Interviewer: The target is a ribbon-helix-helix antitoxin protein from Oscillospiraceae, with this sequence: MNNPVTTREWIGRRRLRASVDRTLGVKVPKAVFDEAEAYARRKMAFQNEVLGLDRGDEYLKLLIPDVIREMALAARYDGRRATA

The starting binder is this antibody Fv: VH: DVQLQESGPSLVKPSQTLSLTCSVTGDSVTSDSWSWIRKFPGNRLEYMGYVYSSGRTYYNPSLKSRISITRDTSKNQYYLDLNSVTTEDTATYYCANGKNFYWGQGTLVTVSA VL: DIVLTQSPATLSVTPGNSVSLSCRASQSVFRMLHWYQQKSHESPRLLIKYASERESGIPSRFRGRGRGTRFRLSINSVETEDFGMYFCQQTHDSPFTFGGGTKLEIK

This is the structural model for those sequences.
């Protein structure tokens, strides 16, 4: 049974995830995408409130890949320290 | 187009309260976030604080409880009050909006005995 | 507080040549970095917002790039009206902070 708002949100999130995969050139694991999306949405909400903006999914298409890149850099740094 | 204009005294004595007004035209003071920024001698810029469209405020911790930002919707203005000033508060003070990053002309405030 | 370090502090250039100004953040600000120009006795003018978005009315010779912690403002073929101070600003976290500036001056 489709809820129109829920169905629209689900489709929008799938398109967002596909856009992120395309931008990064890899299929991002769901757990990684979900974590990055949650962070990005909190950051976007903060920016919208503080700067008087009305950003949405087009902005998230730019921000989420950047968050994922930062997560990957942090993981490599932690791994390097562990092996050193 | 949004325009911002600072006004207030150019000279304030130590220990007094520095009070500035920003007059806004081209947008409602309740439709954006509105900030105060100052530039010290030597070109260092400091973001002092802002008021959200909701009326909530954020203040830079470096100013502790000395700062207050308020607004008057009927006059379409917002205000800076900085308490207990010292000569180190001498700076050019700017108001700015959040949507467009527009700044007012700036007003130099000197704190001197 | 997020520290923005601009380099060089002063950049001397002959008009017609190209330059690149640097802004480095103490932690990632993602794309929440903006560039301003300020000439003597004027308020700051926004040039580039969100790392790379040129503000309306800004000549195409101004280009911003970068993300995360390393950002650059390029000015292709510097003109005499370009001399002045350049500041970067981050709006990733409060308090928002500014770099110390780069003075662009005639060689």
């Amino acid at each position: 049974m489709n809820n129109p708002v829920t169905t629209r949100e689900w489709i929008g999130r799938r398109r967002l995830r596909a856009s992120v995969d395309r931008t990064l050139g890899v299929k991002v694991p769901k757990a990684v995408f979900d974590e990055a999306e949650a962070y990005a949405r909190r950051k976007m909400a903060f920016q919208n409130e503080v700067l008087g903006l009305d950003r949405g999914d087009e902005y998230l298409k730019l921000l989420i890949p950047d968050v994922i890149r930062e997560m990957a850099l942090a993981a490599r740094y932690d791994g390097r320290r562990a092996t050193a | 187009d949004v325009q911002l204009q600072e006004s207030g005294p150019s000279l304030v004595k130590p220990s007094q309260t520095l009070s500035l007004t920003c007059s806004v035209t081209g947008d409602s003071v309740t439709s954006d976030s509105w900030s105060w920024i100052r530039k010290f001698p030597g070109n260092r810029l400091e973001y002092m604080g802002y008021v959200y469209s909701s009326g909530r405020t954020y203040y830079n911790p470096s100013l502790k409880s000395r700062i207050s930002i308020t607004r008057d919707t009927s006059k379409n203005q917002y205000y800076l009050d900085l308490n207990s000033v010292t000569t180190e508060d001498t700076a050019t003070y700017y108001c700015a909006n959040g949507k467009n990053f527009y700044w007012g002309q700036g007003t130099l405030v000197t704190v001197s005995a | 507080d997020i520290v923005l370090t601009q380099s060089p502090a002063t950049l001397s250039v002959t008009p017609g040549n190209s330059v690149s100004l640097s802004c480095r953040a103490s932690q990632s600000v993602f794309r929440m970095l903006h560039w301003y120009q300020q000439k003597s006795h004027e308020s700051p003018r926004l040039l580039i917002k969100y790392a790379s978005e040129r503000e309306s009315g800004i000549p195409s010779r101004f280009r911003g790039r970068g993300r995360g912690t390393r950002f650059r403002l390029s000015i292709n073929s510097v003109e005499t009206e370009d001399f002045g101070m350049y500041f970067c600003q981050q709006t990733h976290d409060s308090p928002f902070t500014f770099g110390g500036g780069t003075k662009l001056e005639i060689k």

With each chain numbered sequentially, where do the two meet?

Designer: The complexes are modelled, and all binding outcomes are predictions from them, not measurements. The site spans two target helices and their connecting loop. The heavy chain meets target E49 through G52, where the first helix ends. The light chain covers hydrophobic residues such as target F46, L51 and L63, along with charged K43, R55 and D66.

Interviewer: What happens with heavy-chain S54R and light-chain M32E together?

Designer: Predicted affinity is higher, and this becomes the best design so far. In CDR-L1, methionine lies against target Q47 and Y59, whereas glutamate accepts hydrogen bonds from both. Light-chain S28 also gains a hydrogen bond to target E70. In CDR-H2, serine only grazes target E49, and arginine finds no stable partner. The glutamate seems the likelier contributor, but neither replacement is tested alone.

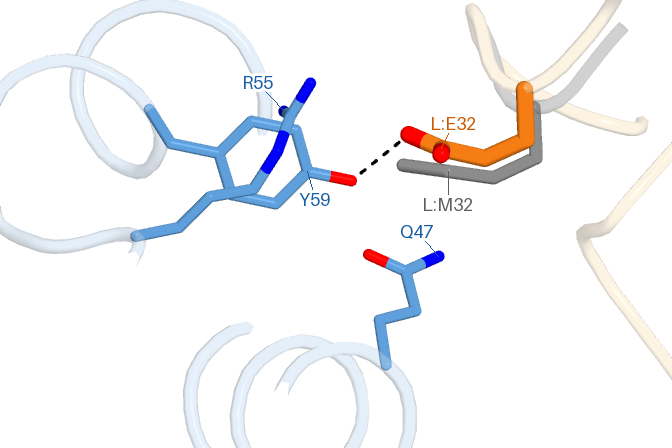
Light-chain M32E near target Q47, R55 and Y59, with the old side chain gray, the new one orange and target residues blue. Here and below, any dashes link polar atoms that lie close in one sampled model; the text goes by what most predictions agree on, which may be fewer bonds.

Interviewer: And heavy-chain Y52V/G98W?

Designer: The modelled interface deteriorates sharply, leaving no reliable placement for the binder. Y52 in CDR-H2 rests against target E49 and V50, while G98 in CDR-H3 just brushes target L51. Valine may lose reach, or tryptophan may crowd the site; this variant cannot separate the two.

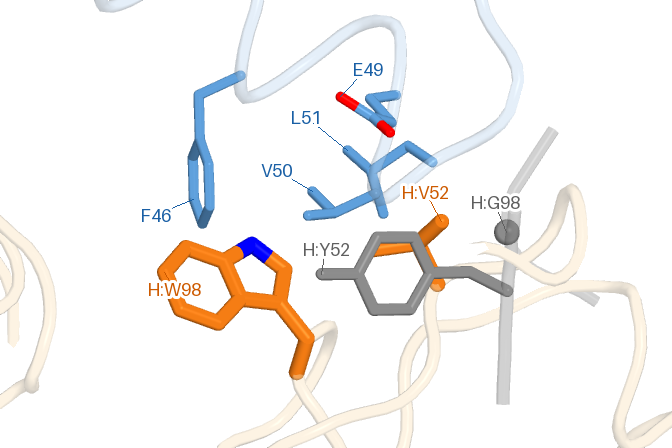
Heavy-chain Y52V/G98W with target F46, E49, V50 and L51.

Interviewer: What about heavy-chain Y50V?

Designer: Predicted affinity is far lower. This CDR-H2 tyrosine covers target V50, and with valine the complex has no dependable arrangement. The shorter side chain probably cannot span the gap.

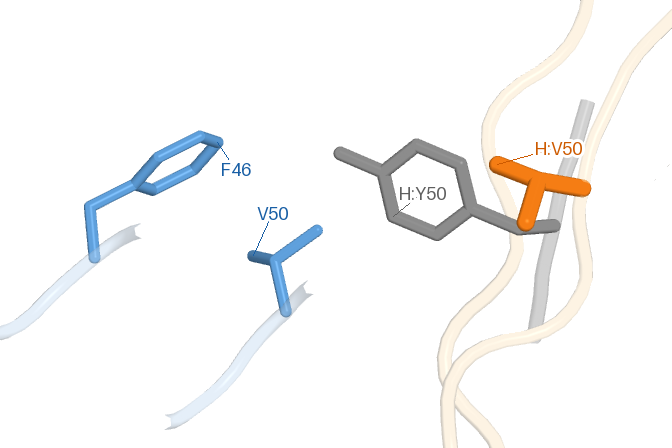
Heavy-chain Y50V with target F46 and V50.

Interviewer: How does heavy-chain S33R fare?

Designer: The modelled interface deteriorates greatly. The CDR-H1 serine sits against target V50 and hydrogen-bonds to its backbone. With arginine, no convincing complex emerges, which suggests too little room for a long, charged side chain.

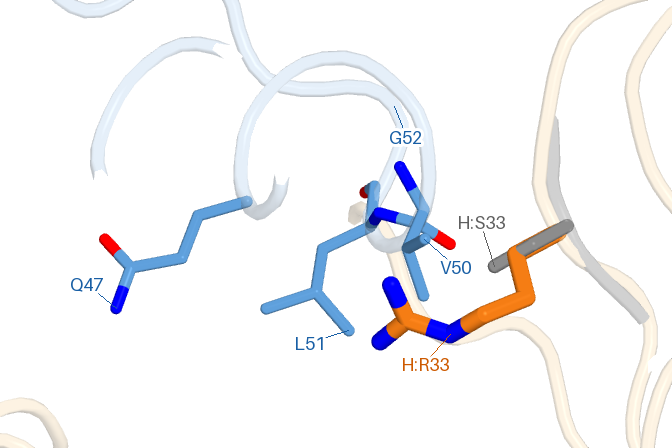
Heavy-chain S33R laid onto the earlier design's pose, with target Q47, V50, L51 and G52.

Interviewer: Suppose heavy-chain K99G is paired with light-chain Y50F.

Designer: Predicted affinity is about the same, so neither is kept. In CDR-H3, glycine loses lysine's contact with target G52 but preserves the hydrogen bond to target L51, which needs only backbone atoms. In CDR-L2, phenylalanine lies against target R55 as tyrosine does, and also touches L53. Small gains and losses elsewhere may cancel.

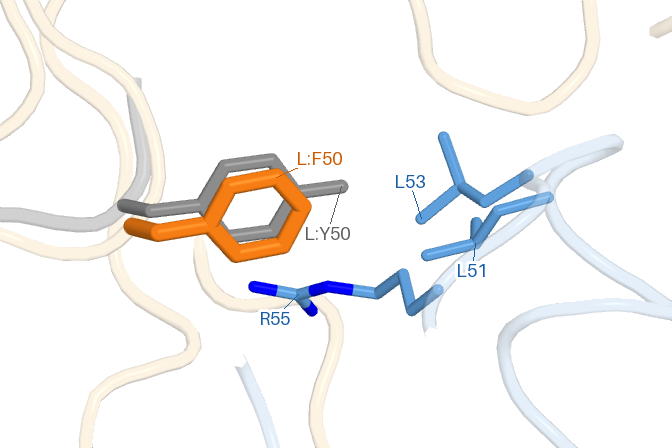
Light-chain Y50F with target L51, L53 and R55.

Interviewer: What does light-chain H92W do?

Designer: The modelled interface improves, making this the best design so far. Histidine in CDR-L3 touches target K43 and hydrogen-bonds to it through the binder's backbone. Tryptophan keeps both interactions and extends to target Y39 and L63. That added hydrophobic coverage apparently outweighs losing light-chain F30's contact with target Y39 and light-chain S28's hydrogen bond to target E70.

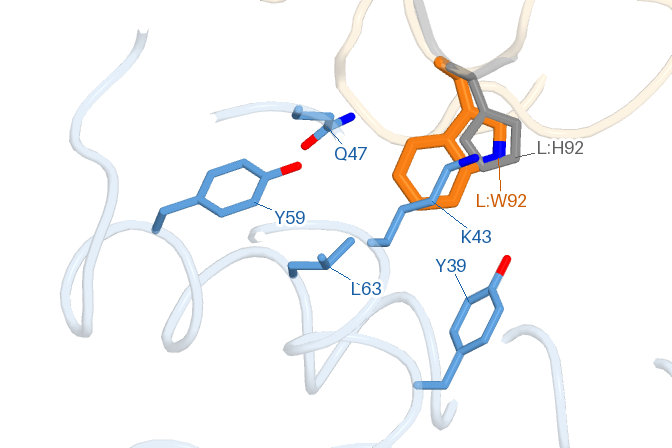
Light-chain H92W with target Y39, K43, Q47, Y59 and L63.

Interviewer: And heavy-chain G98N?

Designer: Predicted affinity is higher, and the replacement is carried forward. Where glycine hardly reaches target L51, asparagine settles against it and hydrogen-bonds to the backbone of target V50. Heavy-chain S53 loses a contact with target E49. A compact amide plausibly suits this spot because a helix end exposes backbone carbonyls that can accept hydrogen bonds.

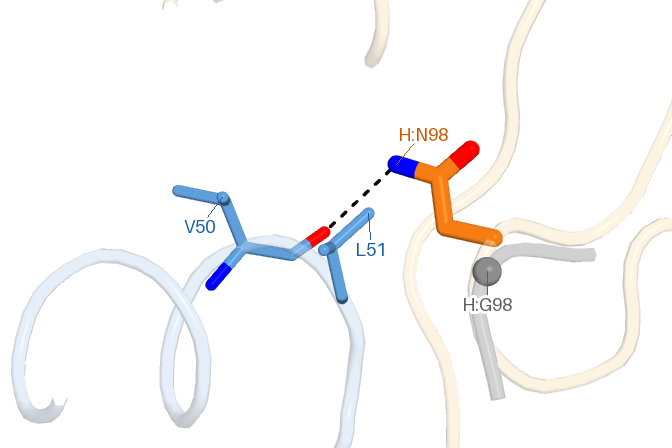
Heavy-chain G98N with target V50 and L51.

Interviewer: What comes of heavy-chain F101P?

Designer: The modelled interface is essentially unchanged, so phenylalanine stays. Neither residue at this CDR-H3 position makes lasting contact with the target, which may explain why so different a side chain is tolerated.

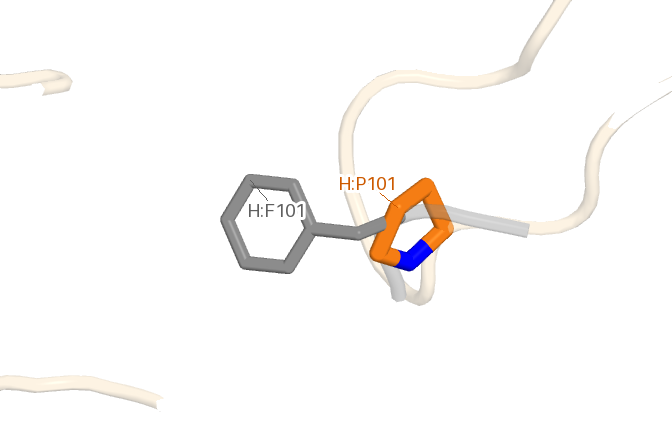
Heavy-chain F101P, with no target residue close enough to be drawn.

Interviewer: How about light-chain Y50R?

Designer: Predicted affinity holds level, and tyrosine is retained. Arginine gives up the ring's contact with target R55 and brings a positive charge near it, but reaches target Y59. The new contact may offset the repulsion.

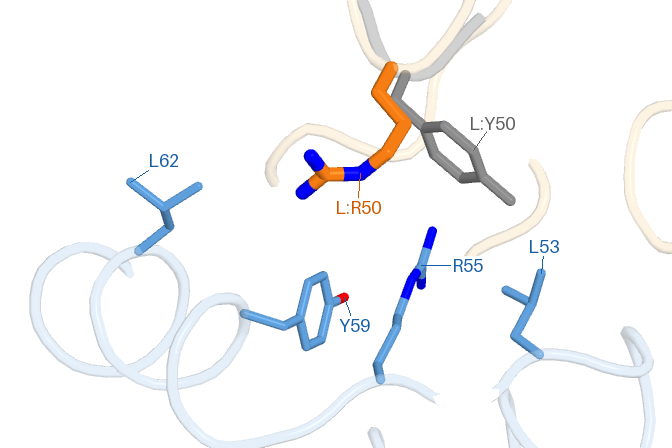
Light-chain Y50R with target L53, R55, Y59 and L62.

Interviewer: And light-chain W92A?

Designer: Predicted affinity is lower, so tryptophan stays. Alanine preserves the backbone hydrogen bond to target K43 but loses the side-chain contacts with Y39, K43 and L63. Alanine, histidine and tryptophan all make that bond, so the large ring is the likely source of the advantage.

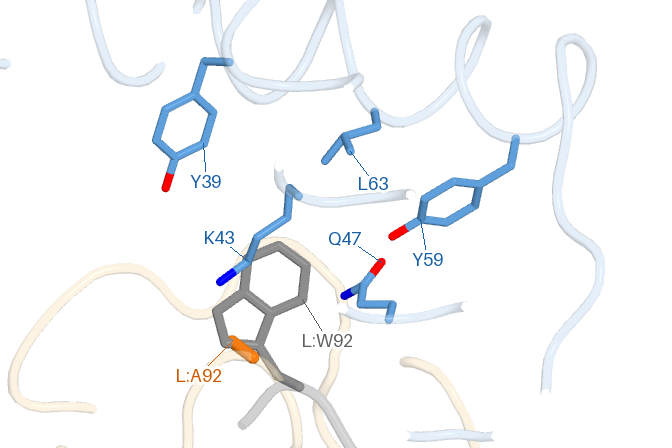
Light-chain W92A with target Y39, K43, Q47, Y59 and L63.

Interviewer: What does heavy-chain Y50V do on the best design so far?

Designer: The modelled interface deteriorates plainly, though less drastically than before. Valine loses tyrosine's contact with target V50, and heavy-chain S53 loses a hydrogen bond to target E49. Light-chain W92 picks up target Q47 and light-chain F96 picks up target V50, apparently without making up the loss. The replacements adopted in between may help hold the complex together.

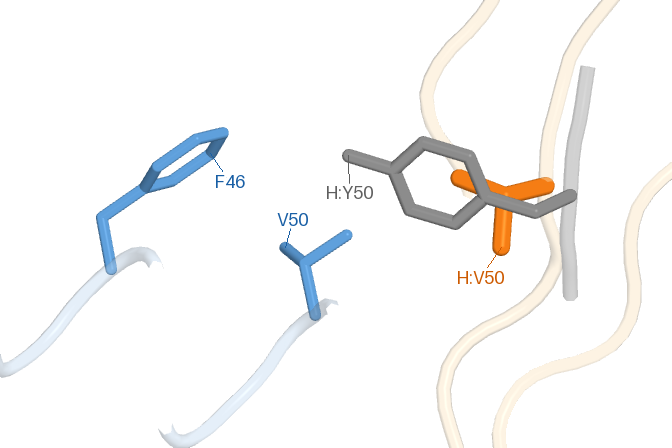
Heavy-chain Y50V with target F46 and V50.

Interviewer: What about light-chain S28K/F96S?

Designer: Predicted affinity is much lower, and the binder's position becomes uncertain. S28 in CDR-L1 touches target E70, while F96 in CDR-L3 nestles against target F46 and L51. Serine would leave that hydrophobic patch poorly covered, making it the stronger suspect, but the lysine cannot be cleared.

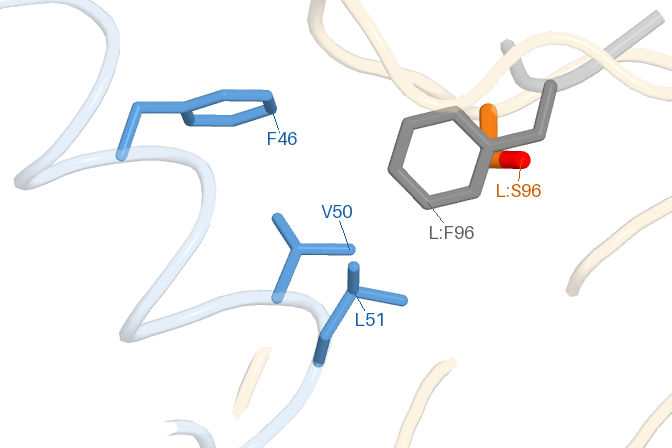
Light-chain F96S with target F46, V50 and L51.

Interviewer: And heavy-chain Y52I/N100F?

Designer: The modelled interface is about as good as before, and the pair is not adopted. Isoleucine maintains tyrosine's contacts with target E49 and V50, so an aromatic ring seems optional here. Position 100 in CDR-H3 has no persistent target contact either way. Heavy-chain R54 gains a salt bridge to target E49 as heavy-chain S53 loses its hydrogen bond there, and light-chain F96 reaches target V50.

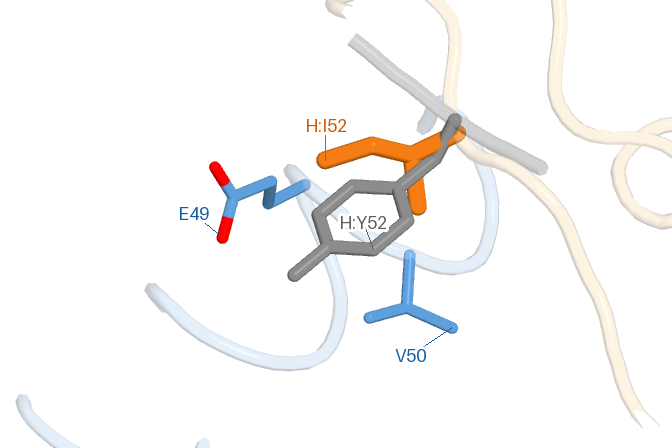
Heavy-chain Y52I with target E49 and V50.

Interviewer: How does heavy-chain R56H turn out?

Designer: Predicted affinity scarcely moves, and arginine remains. The CDR-H2 salt bridge to target E49 disappears, and histidine supplies nothing in its place. The contacts don't explain this tolerance, though salt bridges exposed to water often contribute little.

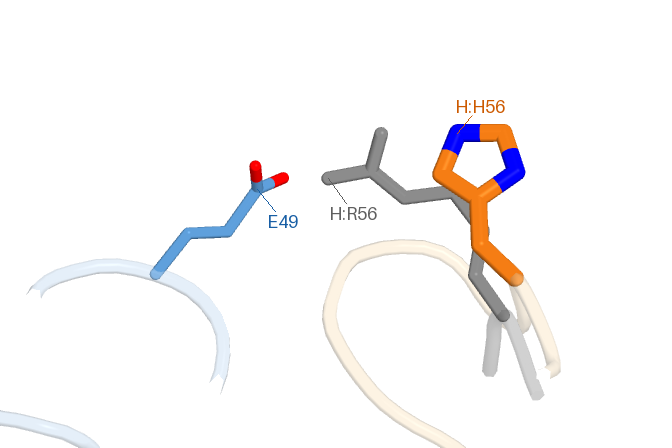
Heavy-chain R56H with target E49.

Interviewer: What happens with light-chain F30L?

Designer: The modelled interface deteriorates, so phenylalanine is kept. Its ring in CDR-L1 lies across target L63, D66, V67 and E70. Leucine retains the others but misses V67, and a new hydrogen bond from heavy-chain S33 to the backbone of target E49 seemingly cannot compensate. The broader ring probably fits this helical face better.

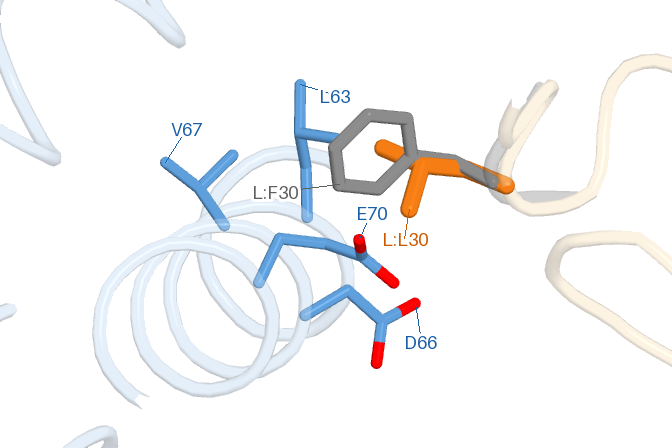
Light-chain F30L with target L63, D66, V67 and E70.

Interviewer: And light-chain R31E?

Designer: Predicted affinity is much the same, and the replacement is left out. This CDR-L1 arginine forms a salt bridge with target D66 but sits near positively charged target R69. Glutamate engages neither, so attraction and repulsion may vanish together. Elsewhere, light-chain F96 gains target V50 while light-chain Y50 loses target R55.

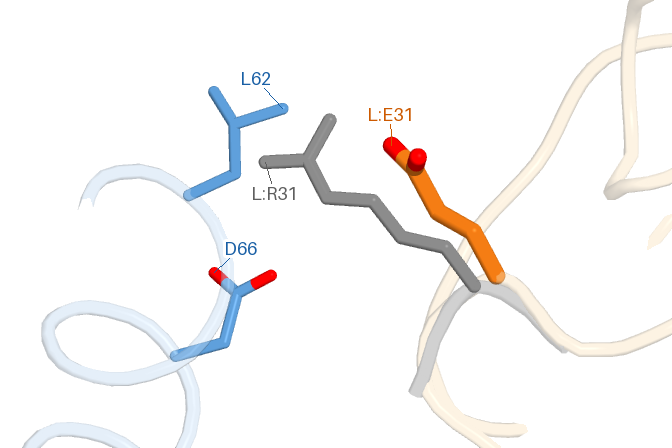
Light-chain R31E with target L62 and D66.

Interviewer: Which design is best overall?

Designer: The one combining heavy-chain S54R/G98N with light-chain M32E/H92W. Its predicted affinity is far higher than the starting design's, although confidence in the modelled interface is only moderate. Its sequence is: VH: DVQLQESGPSLVKPSQTLSLTCSVTGDSVTSDSWSWIRKFPGNRLEYMGYVYSRGRTYYNPSLKSRISITRDTSKNQYYLDLNSVTTEDTATYYCANNKNFYWGQGTLVTVSA VL: DIVLTQSPATLSVTPGNSVSLSCRASQSVFRELHWYQQKSHESPRLLIKYASERESGIPSRFRGRGRGTRFRLSINSVETEDFGMYFCQQTWDSPFTFGGGTKLEIK

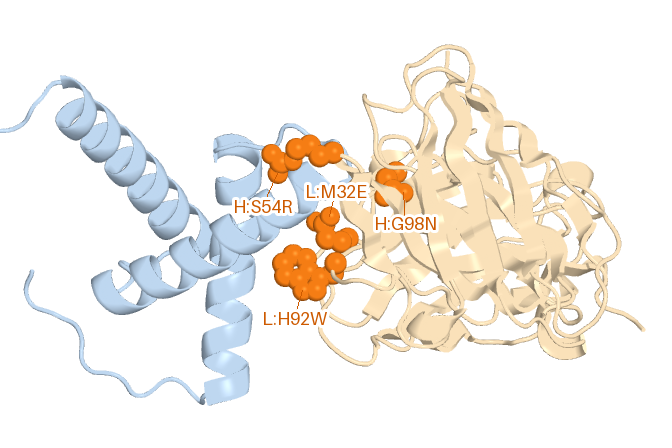
The whole final complex, with the target pale blue, the binder pale orange and side chains that differ from the start as orange spheres.

Interviewer: So what does this target want from a binder?

Designer: The predictions favor broad aromatic side chains over its hydrophobic patches: light-chain W92 against target Y39, K43 and L63, light-chain F30 against target L63 and V67, and heavy-chain Y50 against target V50. Light-chain F96 over target F46 and L51 probably belongs with them, though it changes only in a pair.

At the helix end, they favor compact hydrogen-bond donors, heavy-chain S33 and N98, facing the backbone of target V50. Light-chain E32 also looks well suited, with a hydrogen bond to target Y59 and, in the final model, a salt bridge to target R55, but its contribution is never isolated.

The salt bridges from heavy-chain R56 and light-chain R31 each appear dispensable, and light-chain position 50 tolerates varied side chains. What the predictions argue against is shrinking the key aromatic residues or putting a bulky, charged side chain at heavy-chain position 33.